# Fitting an antibody to a Sphingomonas DUF6894 protein

A glycine-rich surface offers a binder few side chains to grip. This site on a DUF6894 domain-containing protein from Sphingomonas combines such stretches with acidic residues and scattered hydrophobic patches, so an antibody Fv must accommodate exposed backbone, charge and nonpolar surface together.

Target sequence: MQRYRFQFGDVGGFAGETLESDHSSGEDAMCDAARTAAEMLKEQAQAGPGLNGFTITIVGPDGQAVGGIEVLIRGPSDRL

Starting Fv: VH: EVHLVESGGALVKPGGSLKLSCAASGFTIKFKSISWVRQTPDKRLEWVATIASIEGSQYYPDSVKGQFTISRDNAKNTLYLQMSSLKSEDTAMYYCSIRGSLTTAYWGQGTSVTVSS VL: DVLMTQTPLSLPVSLGDQASISCKSSQSLLDFFGYNRLEWYLQKPGQSPKLLVYKASNLGSGVPDRFSGSGSGTDFTLKISRVEAEDLGTYYCFQHTNNTMAFGGGTKLEIK

Predicted complex (target, then binder):
Amino acid sequence: MQRYRFQFGDVGGFAGETLESDHSSGEDAMCDAARTAAEMLKEQAQAGPGLNGFTITIVGPDGQAVGGIEVLIRGPSDRL
Amino acid sequence: EVHLVESGGALVKPGGSLKLSCAASGFTIKFKSISWVRQTPDKRLEWVATIASIEGSQYYPDSVKGQFTISRDNAKNTLYLQMSSLKSEDTAMYYCSIRGSLTTAYWGQGTSVTVSS
Amino acid sequence: DVLMTQTPLSLPVSLGDQASISCKSSQSLLDFFGYNRLEWYLQKPGQSPKLLVYKASNLGSGVPDRFSGSGSGTDFTLKISRVEAEDLGTYYCFQHTNNTMAFGGGTKLEIK
């Protein structure tokens, strides 16, 4: 088990929340990040209008990014 | 529509305290990072605090660490800035600011803080 | 700390001129996803700032196509192809990387 950090970013490229969790591998950390992103998207959608995209950057024990999740919400003017 | 309305600005003496409010409507603040930004009389824009989209994380520049505290009340959909030990260099127009979408950003009209002896 | 250096501080123009504003950061603004965390804002007198450009080169909502942003990493440019009276005001570049935010010092676009 090693310490991973999830760095949250919003659609504006803004300062993110950092969460820490222990995982046996980077793949396990990616799965947890994906579950986190899905829950965040669900909660935002249930709260009503103003749904925005966001990112999660997964940082490994050595301080290097090992992966990321990007959730994109595209409006009519953002097609393509 | 998204609206941000700042309030609580006043004339205060050096060393005083003040609490600013930013009332938000048209979206929930719980899932968004929201910031206080001030504009000094020379028109410079300075970031002073951000509260992250998930509760608990607060960020400040070194210039105001230990002096300002950002908080929010999700039930009231309201952001706060607690200011203490105010100095003349804290004189500014204080805005709250948020990204409303990928292509829009919202700023309130600002609330004026003057620190004068 | 990320330092943002904006030039010029004052830019006198005639209506219809092209205008170009430079912004340099002390550190790269590229994130893990390859986006530059750089925005441009316009503040007209008596108003709060309004978003012009996000992610260095994408126009904000309702922003006319005479505005364009370019650059990557540490060097960024805002251009106005034909200045109109409604474009006058103060332009700020803005970065939000590594849990920080910083503005450039501003560029006042004014009639000469």
């Amino acid at each position: 088990m090693q310490r991973y950090r999830f760095q949250f970013g919003d659609v504006g490229g803004f300062a993110g929340e950092t969460l820490e969790s222990d995982h046996s591998s980077g793949e396990d950390a990616m799965c947890d990040a994906a579950r986190t992103a899905a829950e965040m998207l669900k909660e935002q959608a249930q709260a009503g209008p103003g749904l925005n995209g966001f990112t999660i950057t997964i940082v490994g024990p050595d301080g290097q990014a090992v992966g990321g999740i990007e959730v994109l919400i595209r409006g009519p003017s953002d097609r393509l | 529509e998204v609206h941000l309305v700042e309030s609580g600005g006043a004339l205060v003496k050096p060393g005083g305290s003040l609490k600013l409010s930013c009332a938000a409507s048209g979206f929930t603040i719980k899932f968004k990072s929201i910031s206080w930004v001030r504009q000094t009389p020379d028109k410079r824009l300075e970031w002073v605090a951000t509260i992250a989209s998930i509760e608990g994380s607060q960020y400040y520049p070194d210039s105001v660490k230990g002096q300002f505290t950002i908080s929010r009340d999700n039930a009231k959909n309201t952001l706060y800035l607690q200011m203490s030990s105010l100095k003349s260099e804290d004189t500014a127009m204080y805005y709250c600011s948020i990204r409303g979408s990928l292509t829009t950003a919202y700023w309130g009209q600002g609330t004026s803080v003057t620190v004068s002896s | 700390d990320v330092l943002m250096t904006q030039t010029p501080l004052s830019l006198p123009v005639s209506l219809g001129d092209q205008a170009s504003i430079s912004c340099k950061s002390s550190q790269s603004l590229l994130d893990f996803f390859g986006y530059n965390r750089l925005e441009w804002y316009l503040q007209k007198p008596g108003q709060s700032p309004k978003l012009l450009v996000y992610k260095a080169s994408n126009l904000g909502s309702g922003v006319p196509d005479r505005f364009s942003g370019s650059g990557s990493g540490t060097d960024f440019t805002l251009k106005i192809s034909r200045v109109e009276a409604e474009d006058l005001g103060t332009y700020y570049c803005f970065q939000h990387t590594n849990n920080t935010m910083a503005f450039g010092g501003g560029t006042k676009l004014e009639i000469k």

The prefixes H: and L: mark the antibody's heavy and light chains, each numbered sequentially; unprefixed residues belong to the target. All structures and binding changes here are computed, not measured.

Initially, H:Phe31 rests on the helix bearing Glu43, Gln44 and Ala47. L:Phe32 and L:Phe33 cover the strands around Thr55 and Gly68, while the third complementarity-determining regions (CDR-H3 and CDR-L3) meet the loop around Gly12. Each candidate is built from the template, the best design so far.

## L:F33K/L:Y35R/L:R37V

L:F33K/L:Y35R/L:R37V is worth a look, because it is predicted to impair binding severely. In the template, L:Phe33 lies against Thr55, Gly68, Ile69 and Glu70, L:Tyr35 hydrogen-bonds to Glu70, and L:Arg37 grazes Gly13. The candidate has no reliable modelled pose. Positive charge near Glu70 may be a poor substitute for two aromatic rings, although the three substitutions cannot be separated.

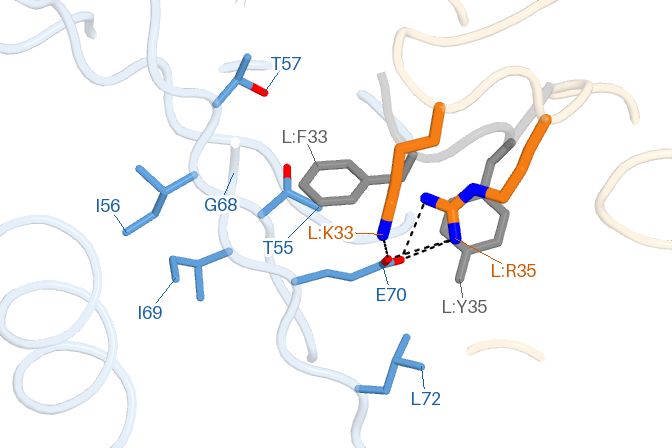
L:F33K and L:Y35R near Thr55, Gly68, Ile69 and Glu70, with old side chains gray, new ones orange and target residues blue. Dashes in these pictures mark polar contacts in a single prediction; the text follows the consensus of the predictions, so the two can differ.

## L:N98G

The L:N98G variant is built from the template and is predicted to be the stronger binder. L:Asn98 has no persistent target contact, whereas L:Gly98 forms a backbone-to-backbone hydrogen bond with Gly16. Glycine's flexibility and small size probably let the main chains approach. Hydrogen bonds also appear from L:His96 to the Gly13 backbone and from L:Tyr54 to the Arg79 backbone. This candidate becomes the template.

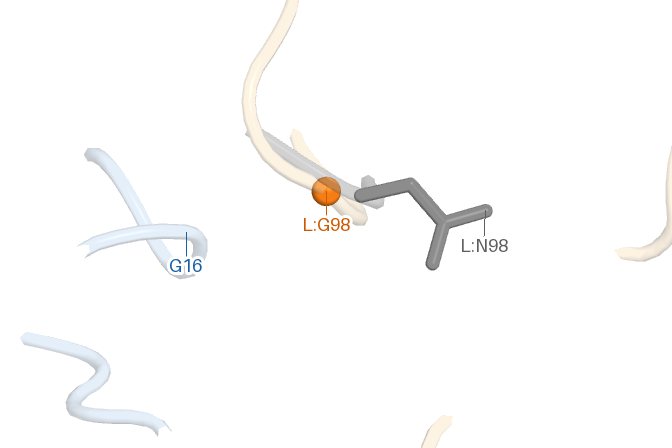
L:N98G beside Gly16.

## H:S33T/H:S53A/L:N99H

Computed for H:S33T/H:S53A/L:N99H: weaker binding. H:Ser33 hydrogen-bonds to Asp10 through both side chain and backbone, but threonine leans on Phe14 instead. H:Ala53 lacks the serine's backbone bond to Glu17, and H:Ile54 leaves Met40. L:His99 gains packing on Ala15, which apparently does not repay the lost polar contacts.

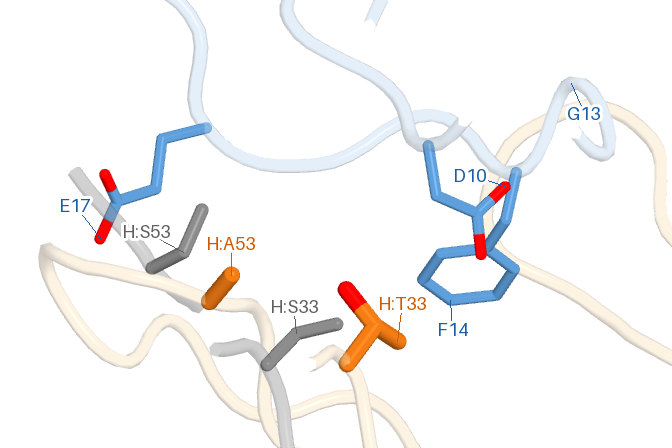
H:S33T and H:S53A with Asp10, Phe14 and Glu17.

## L:E39L/L:K55P

L:E39L/L:K55P merits attention because it greatly weakens predicted binding. The original residues only brush Gly12 and Leu80, respectively, and neither replacement holds a contact. Elsewhere, the H:Ser33 backbone bond to Asp10 and the H:Ile54 contact with Met40 disappear. The damage may be indirect: proline restricts the backbone, and leucine removes a charge that could help organize neighboring loops.

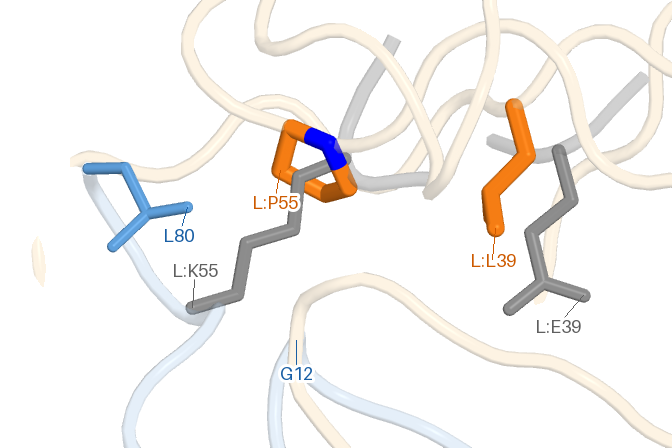
L:E39L and L:K55P with Gly12 and Leu80.

## L:F33I/L:Y54Q

Built from the same template, L:F33I/L:Y54Q is predicted to be much the weaker binder. No dependable pose emerges to compare with the strand packing of L:Phe33 or the Arg79 bond of framework residue L:Tyr54. Both candidates that replace L:Phe33 fare this way, suggesting that a flat ring suits the surface over Gly68 better than a branched or charged side chain. Neither tests that position alone.

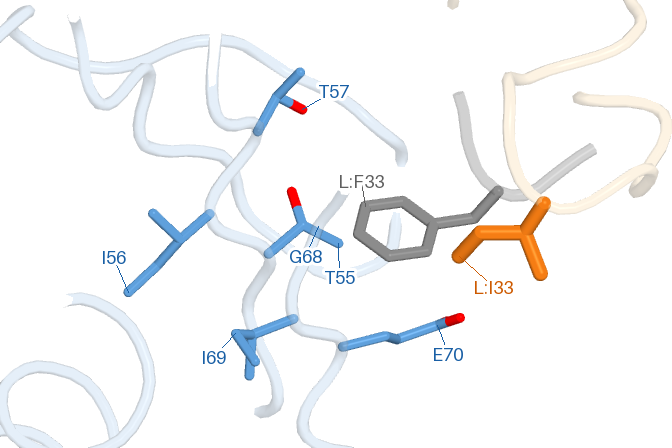
L:F33I with Thr55, Gly68, Ile69 and Glu70.

## H:R99H/L:G98N

For H:R99H/L:G98N, the calculation gives weaker binding. H:Arg99 packs against Gly12 and hydrogen-bonds to its backbone, while the shorter histidine only skims Val11 and Gly12. Restoring L:Asn98 removes the Gly16 bond, and new L:Asn99 contacts with Phe14 and Ala15 do not compensate. Because this undoes an earlier gain, the histidine's own cost is uncertain.

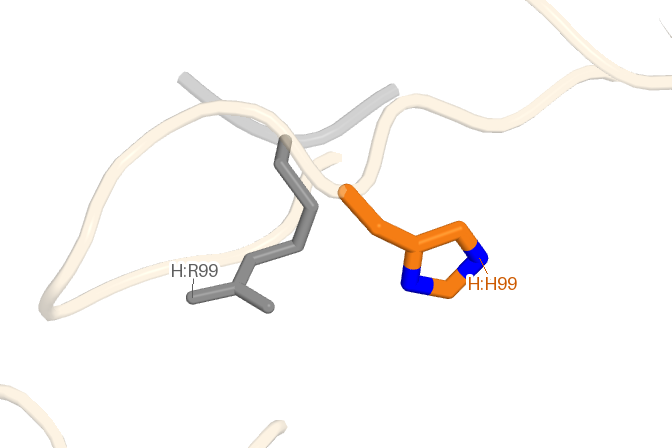
H:R99H, with the old binder laid onto the new pose and no target residue close enough to draw.

## L:R37H

L:R37H is worth examining because it leaves predicted binding essentially unmoved. Arginine's packing on Ala15 gives way to a glancing histidine contact with Gly13. The L:Tyr54 bond to Arg79 is lost, while H:Arg99 gains a backbone bond to Asn52. Arginine seems dispensable at L:37 in this setting, but the template stays as it is.

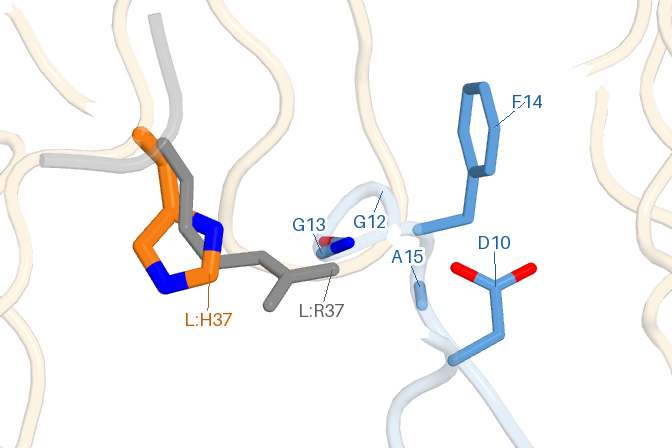
L:R37H near Gly13 and Ala15.

## H:E55K

The H:E55K variant is modelled as neither stronger nor weaker than the template. Lysine retains the backbone bond to Glu17 and the packing on Leu19, adding contact with Glu17 and a hydrogen bond to the Thr18 backbone. H:Gly56 and H:Ser57 also bond to Glu17. Charge probably matters little because either residue can supply a main chain and an aliphatic stem. The substitution is not kept.

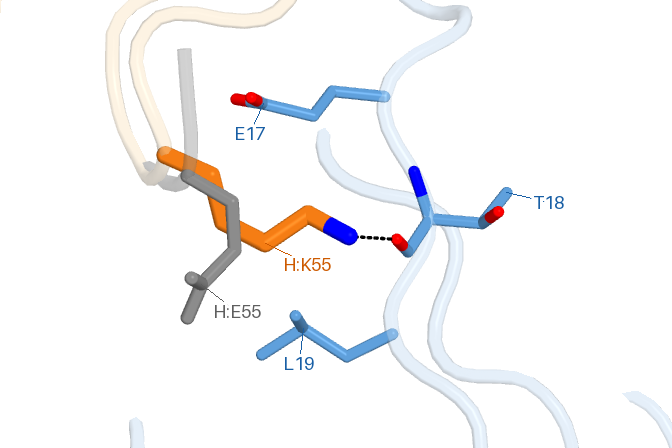
H:E55K with Glu17, Thr18 and Leu19.

## H:S33W

Computed for H:S33W: weaker binding. Tryptophan spreads across Phe8, Gly9, Asp10, Phe14 and Met40, but gives up the serine's hydrogen bonds to Asp10. H:Phe31 also loses Gln44, although L:Lys55 gains a salt bridge to Glu70. Covering a carboxylate without a hydrogen-bonding partner is costly, which may explain why broader packing does not help.

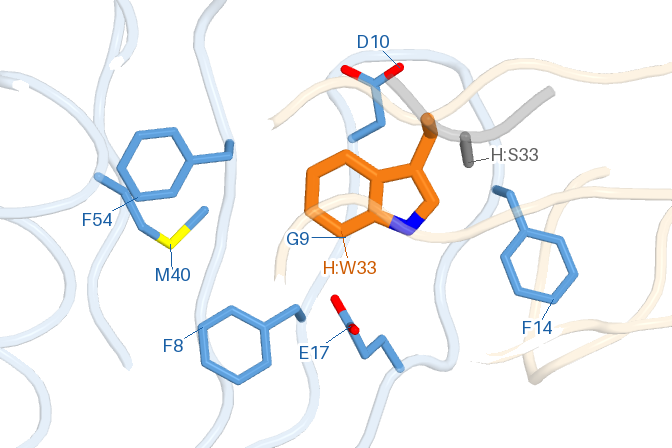
H:S33W among Phe8, Asp10, Phe14 and Met40.

## H:F31R/L:Y35R/L:Y54R

H:F31R/L:Y35R/L:Y54R deserves a look because it impairs predicted binding. H:Arg31 scarcely reaches the helix that phenylalanine covered, and L:Arg54 loses the bond to Arg79. L:Arg35 does form a salt bridge with Glu70, replacing tyrosine's hydrogen bond and packing. An exposed ion pair competes with water and may be worth less than the aromatic contacts surrendered.

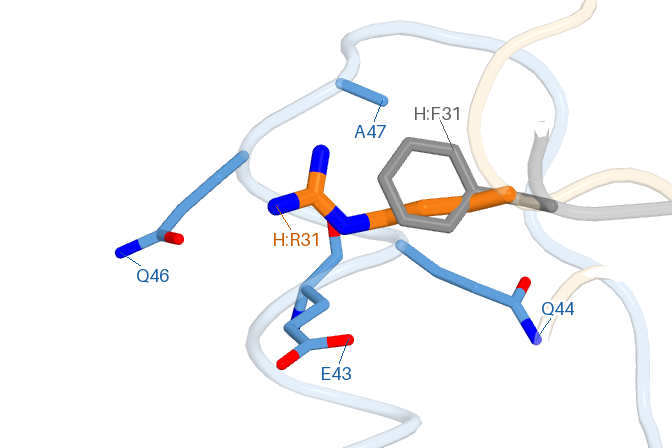
H:F31R beside Glu43, Gln44 and Ala47.

## H:A52T

Compared with the template, H:A52T is expected to be the weaker binder. Alanine packs on Glu17; threonine adds a hydrogen bond to it and contact with Gly16. However, the H:Ser33 backbone loses its bond to Asp10. The likely explanation is crowding, with a branched side chain disturbing the surrounding fit.

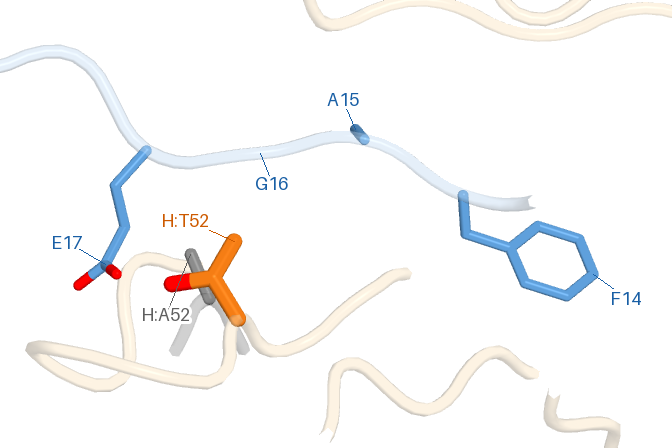
H:A52T against Gly16 and Glu17.

## H:A52V/H:E55Y/H:Y59H

The prediction for H:A52V/H:E55Y/H:Y59H is weaker binding. Valine, like threonine, presses on Gly16 and Glu17. H:Tyr55 reaches Phe8, Thr36 and Met40 but loses the backbone bond to Glu17. H:His59 exchanges tyrosine's packing on Phe14 and Glu17 and its Thr18 backbone bond for a bond to Gly16. Crowding at H:52 would fit again, though any of the three could contribute.

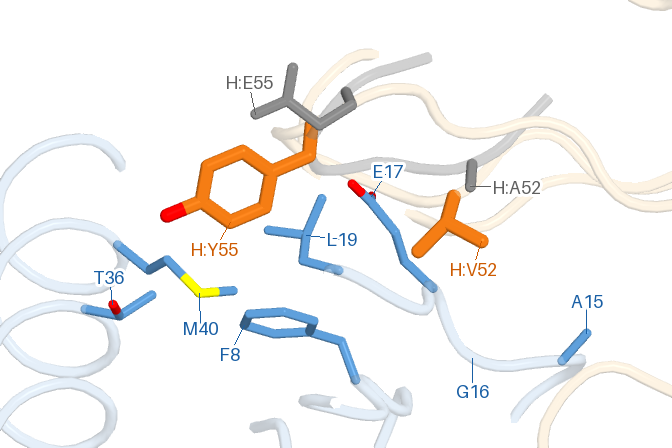
H:A52V and H:E55Y with Phe8, Gly16, Glu17, Leu19 and Met40.

## H:G100I/L:H96S

H:G100I/L:H96S is worth a look, because it improves predicted binding. L:His96 engages Gly12 and Gly13, whereas the smaller serine hydrogen-bonds to the Phe14 backbone through both its hydroxyl and its main chain. H:Ile100 turns glycine's marginal contact with Asn52 into a backbone bond, perhaps by stiffening CDR-H3. H:Thr28 reaches Ala47 and Pro49, while H:Ser33 trades its backbone bond to Asp10 for packing. The pair shares the credit and enters the template.

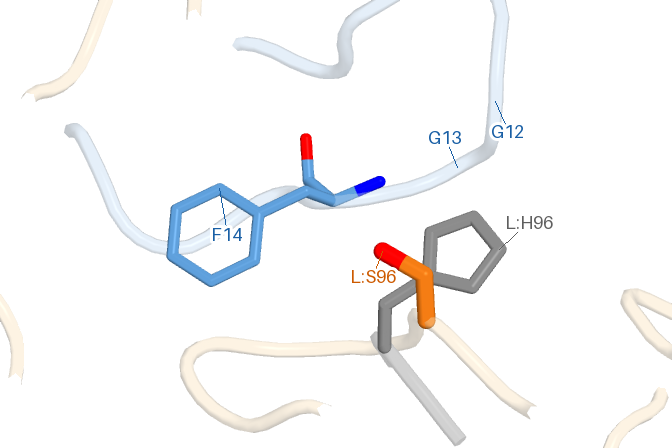
L:H96S beside Gly12, Gly13 and Phe14.

## H:Y59H

The H:Y59H variant, built from this new template, is predicted to bind about equally well. Histidine preserves the packing on Phe14 and Gly16 and adds Glu17, but lacks tyrosine's bond to the Gly16 backbone. A ring may be sufficient here, with the hydroxyl optional. The template retains tyrosine.

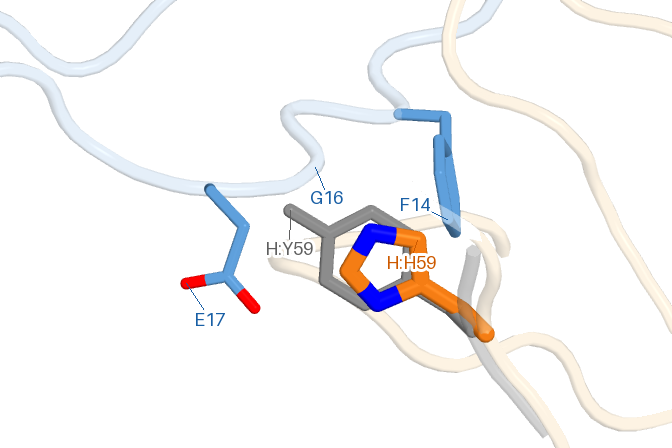
H:Y59H with Phe14, Gly16 and Glu17.

## L:Y35H/L:N99S

Computed for L:Y35H/L:N99S: weaker binding. Histidine keeps the hydrogen bond and packing at Glu70, and serine, like asparagine, only grazes Phe14 and Gly16. These local contacts do not explain the decline. Farther away, the light chain gains bonds to the Asp10 and Gly13 backbone while the heavy chain loses contacts with Asp10, Gln44 and Pro49, suggesting a shifted pose.

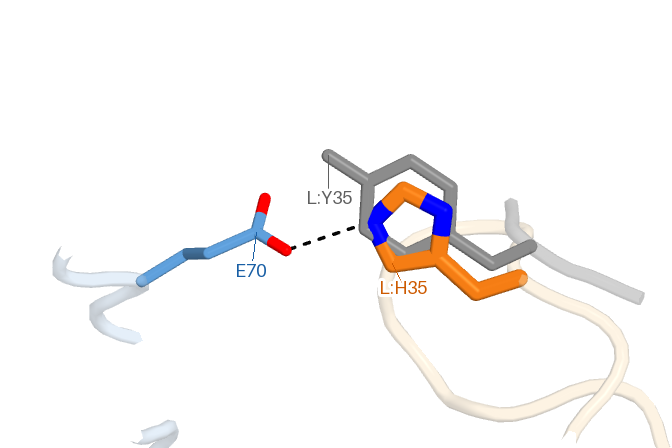
L:Y35H beside Glu70.

## H:S33N/H:A52G/L:F32Y

H:S33N/H:A52G/L:F32Y merits attention because it strengthens predicted binding. Where H:Ser33 now only packs on Asp10, asparagine also hydrogen-bonds to it. H:Gly52 eases away from Glu17, possibly making room for H:Ile54 to pack on Leu19 and H:Tyr59 on Glu17. L:Tyr32 keeps the ring against Thr57, Ala65 and Gly67 but loses Gly68. No substitution is isolated, and all three are carried forward.

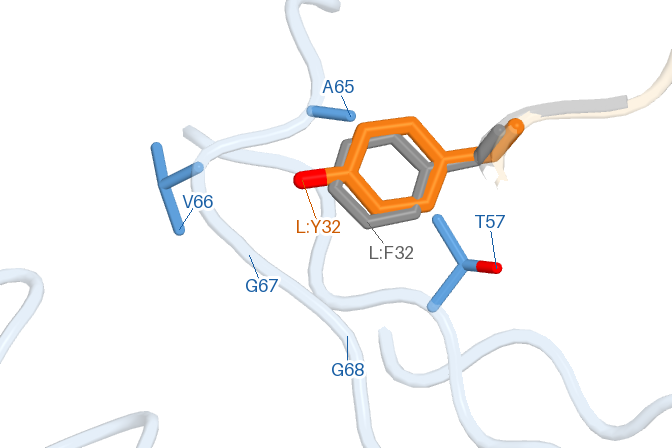
L:F32Y over Thr57, Ala65, Gly67 and Gly68.

## The resulting design

This last candidate is the best overall, combining H:S33N/H:A52G/H:G100I with L:F32Y/L:H96S/L:N98G. Its interface is modelled with confidence, and its predicted binding is far stronger than that of the starting Fv.

Final Fv: VH: EVHLVESGGALVKPGGSLKLSCAASGFTIKFKNISWVRQTPDKRLEWVATIGSIEGSQYYPDSVKGQFTISRDNAKNTLYLQMSSLKSEDTAMYYCSIRISLTTAYWGQGTSVTVSS VL: DVLMTQTPLSLPVSLGDQASISCKSSQSLLDYFGYNRLEWYLQKPGQSPKLLVYKASNLGSGVPDRFSGSGSGTDFTLKISRVEAEDLGTYYCFQSTGNTMAFGGGTKLEIK

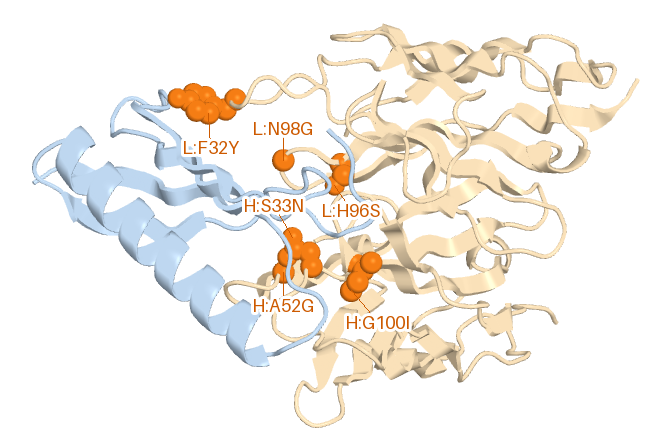
The final complex, with the target pale blue, the binder pale orange and side chains that differ from the start as orange spheres.

## What this target wants

The predictions favor small residues that let main chains meet. L:Ser96 and L:Gly98 pair with the backbone from Phe14 to Gly16, and L:Gly98 is the only gain shown by a single substitution. H:Ser53 through H:Ser57 present their backbone to Glu17, beside a position, H:52, that appears to prefer glycine or alanine. The backbone of H:Arg99 through H:Ser101 engages Asn52, and a compact polar side chain at H:33, such as asparagine, suits Asp10.

Around this polar center, the favored designs keep aromatic rings: H:Phe31 on the helix, phenylalanine or tyrosine at L:32 and L:Phe33 on the strands, and L:Tyr35 at Glu70. The evidence for these comes from combined substitutions. L:37, H:55 and H:59 each tolerate the alternative tested alone.

The predictions argue against tryptophan at H:33, branching at H:52, trading interface rings for positive charges, and the L:E39L/L:K55P pair, despite its distance from the main contacts. On this surface, a close backbone fit appears to be worth more than additional side-chain contact.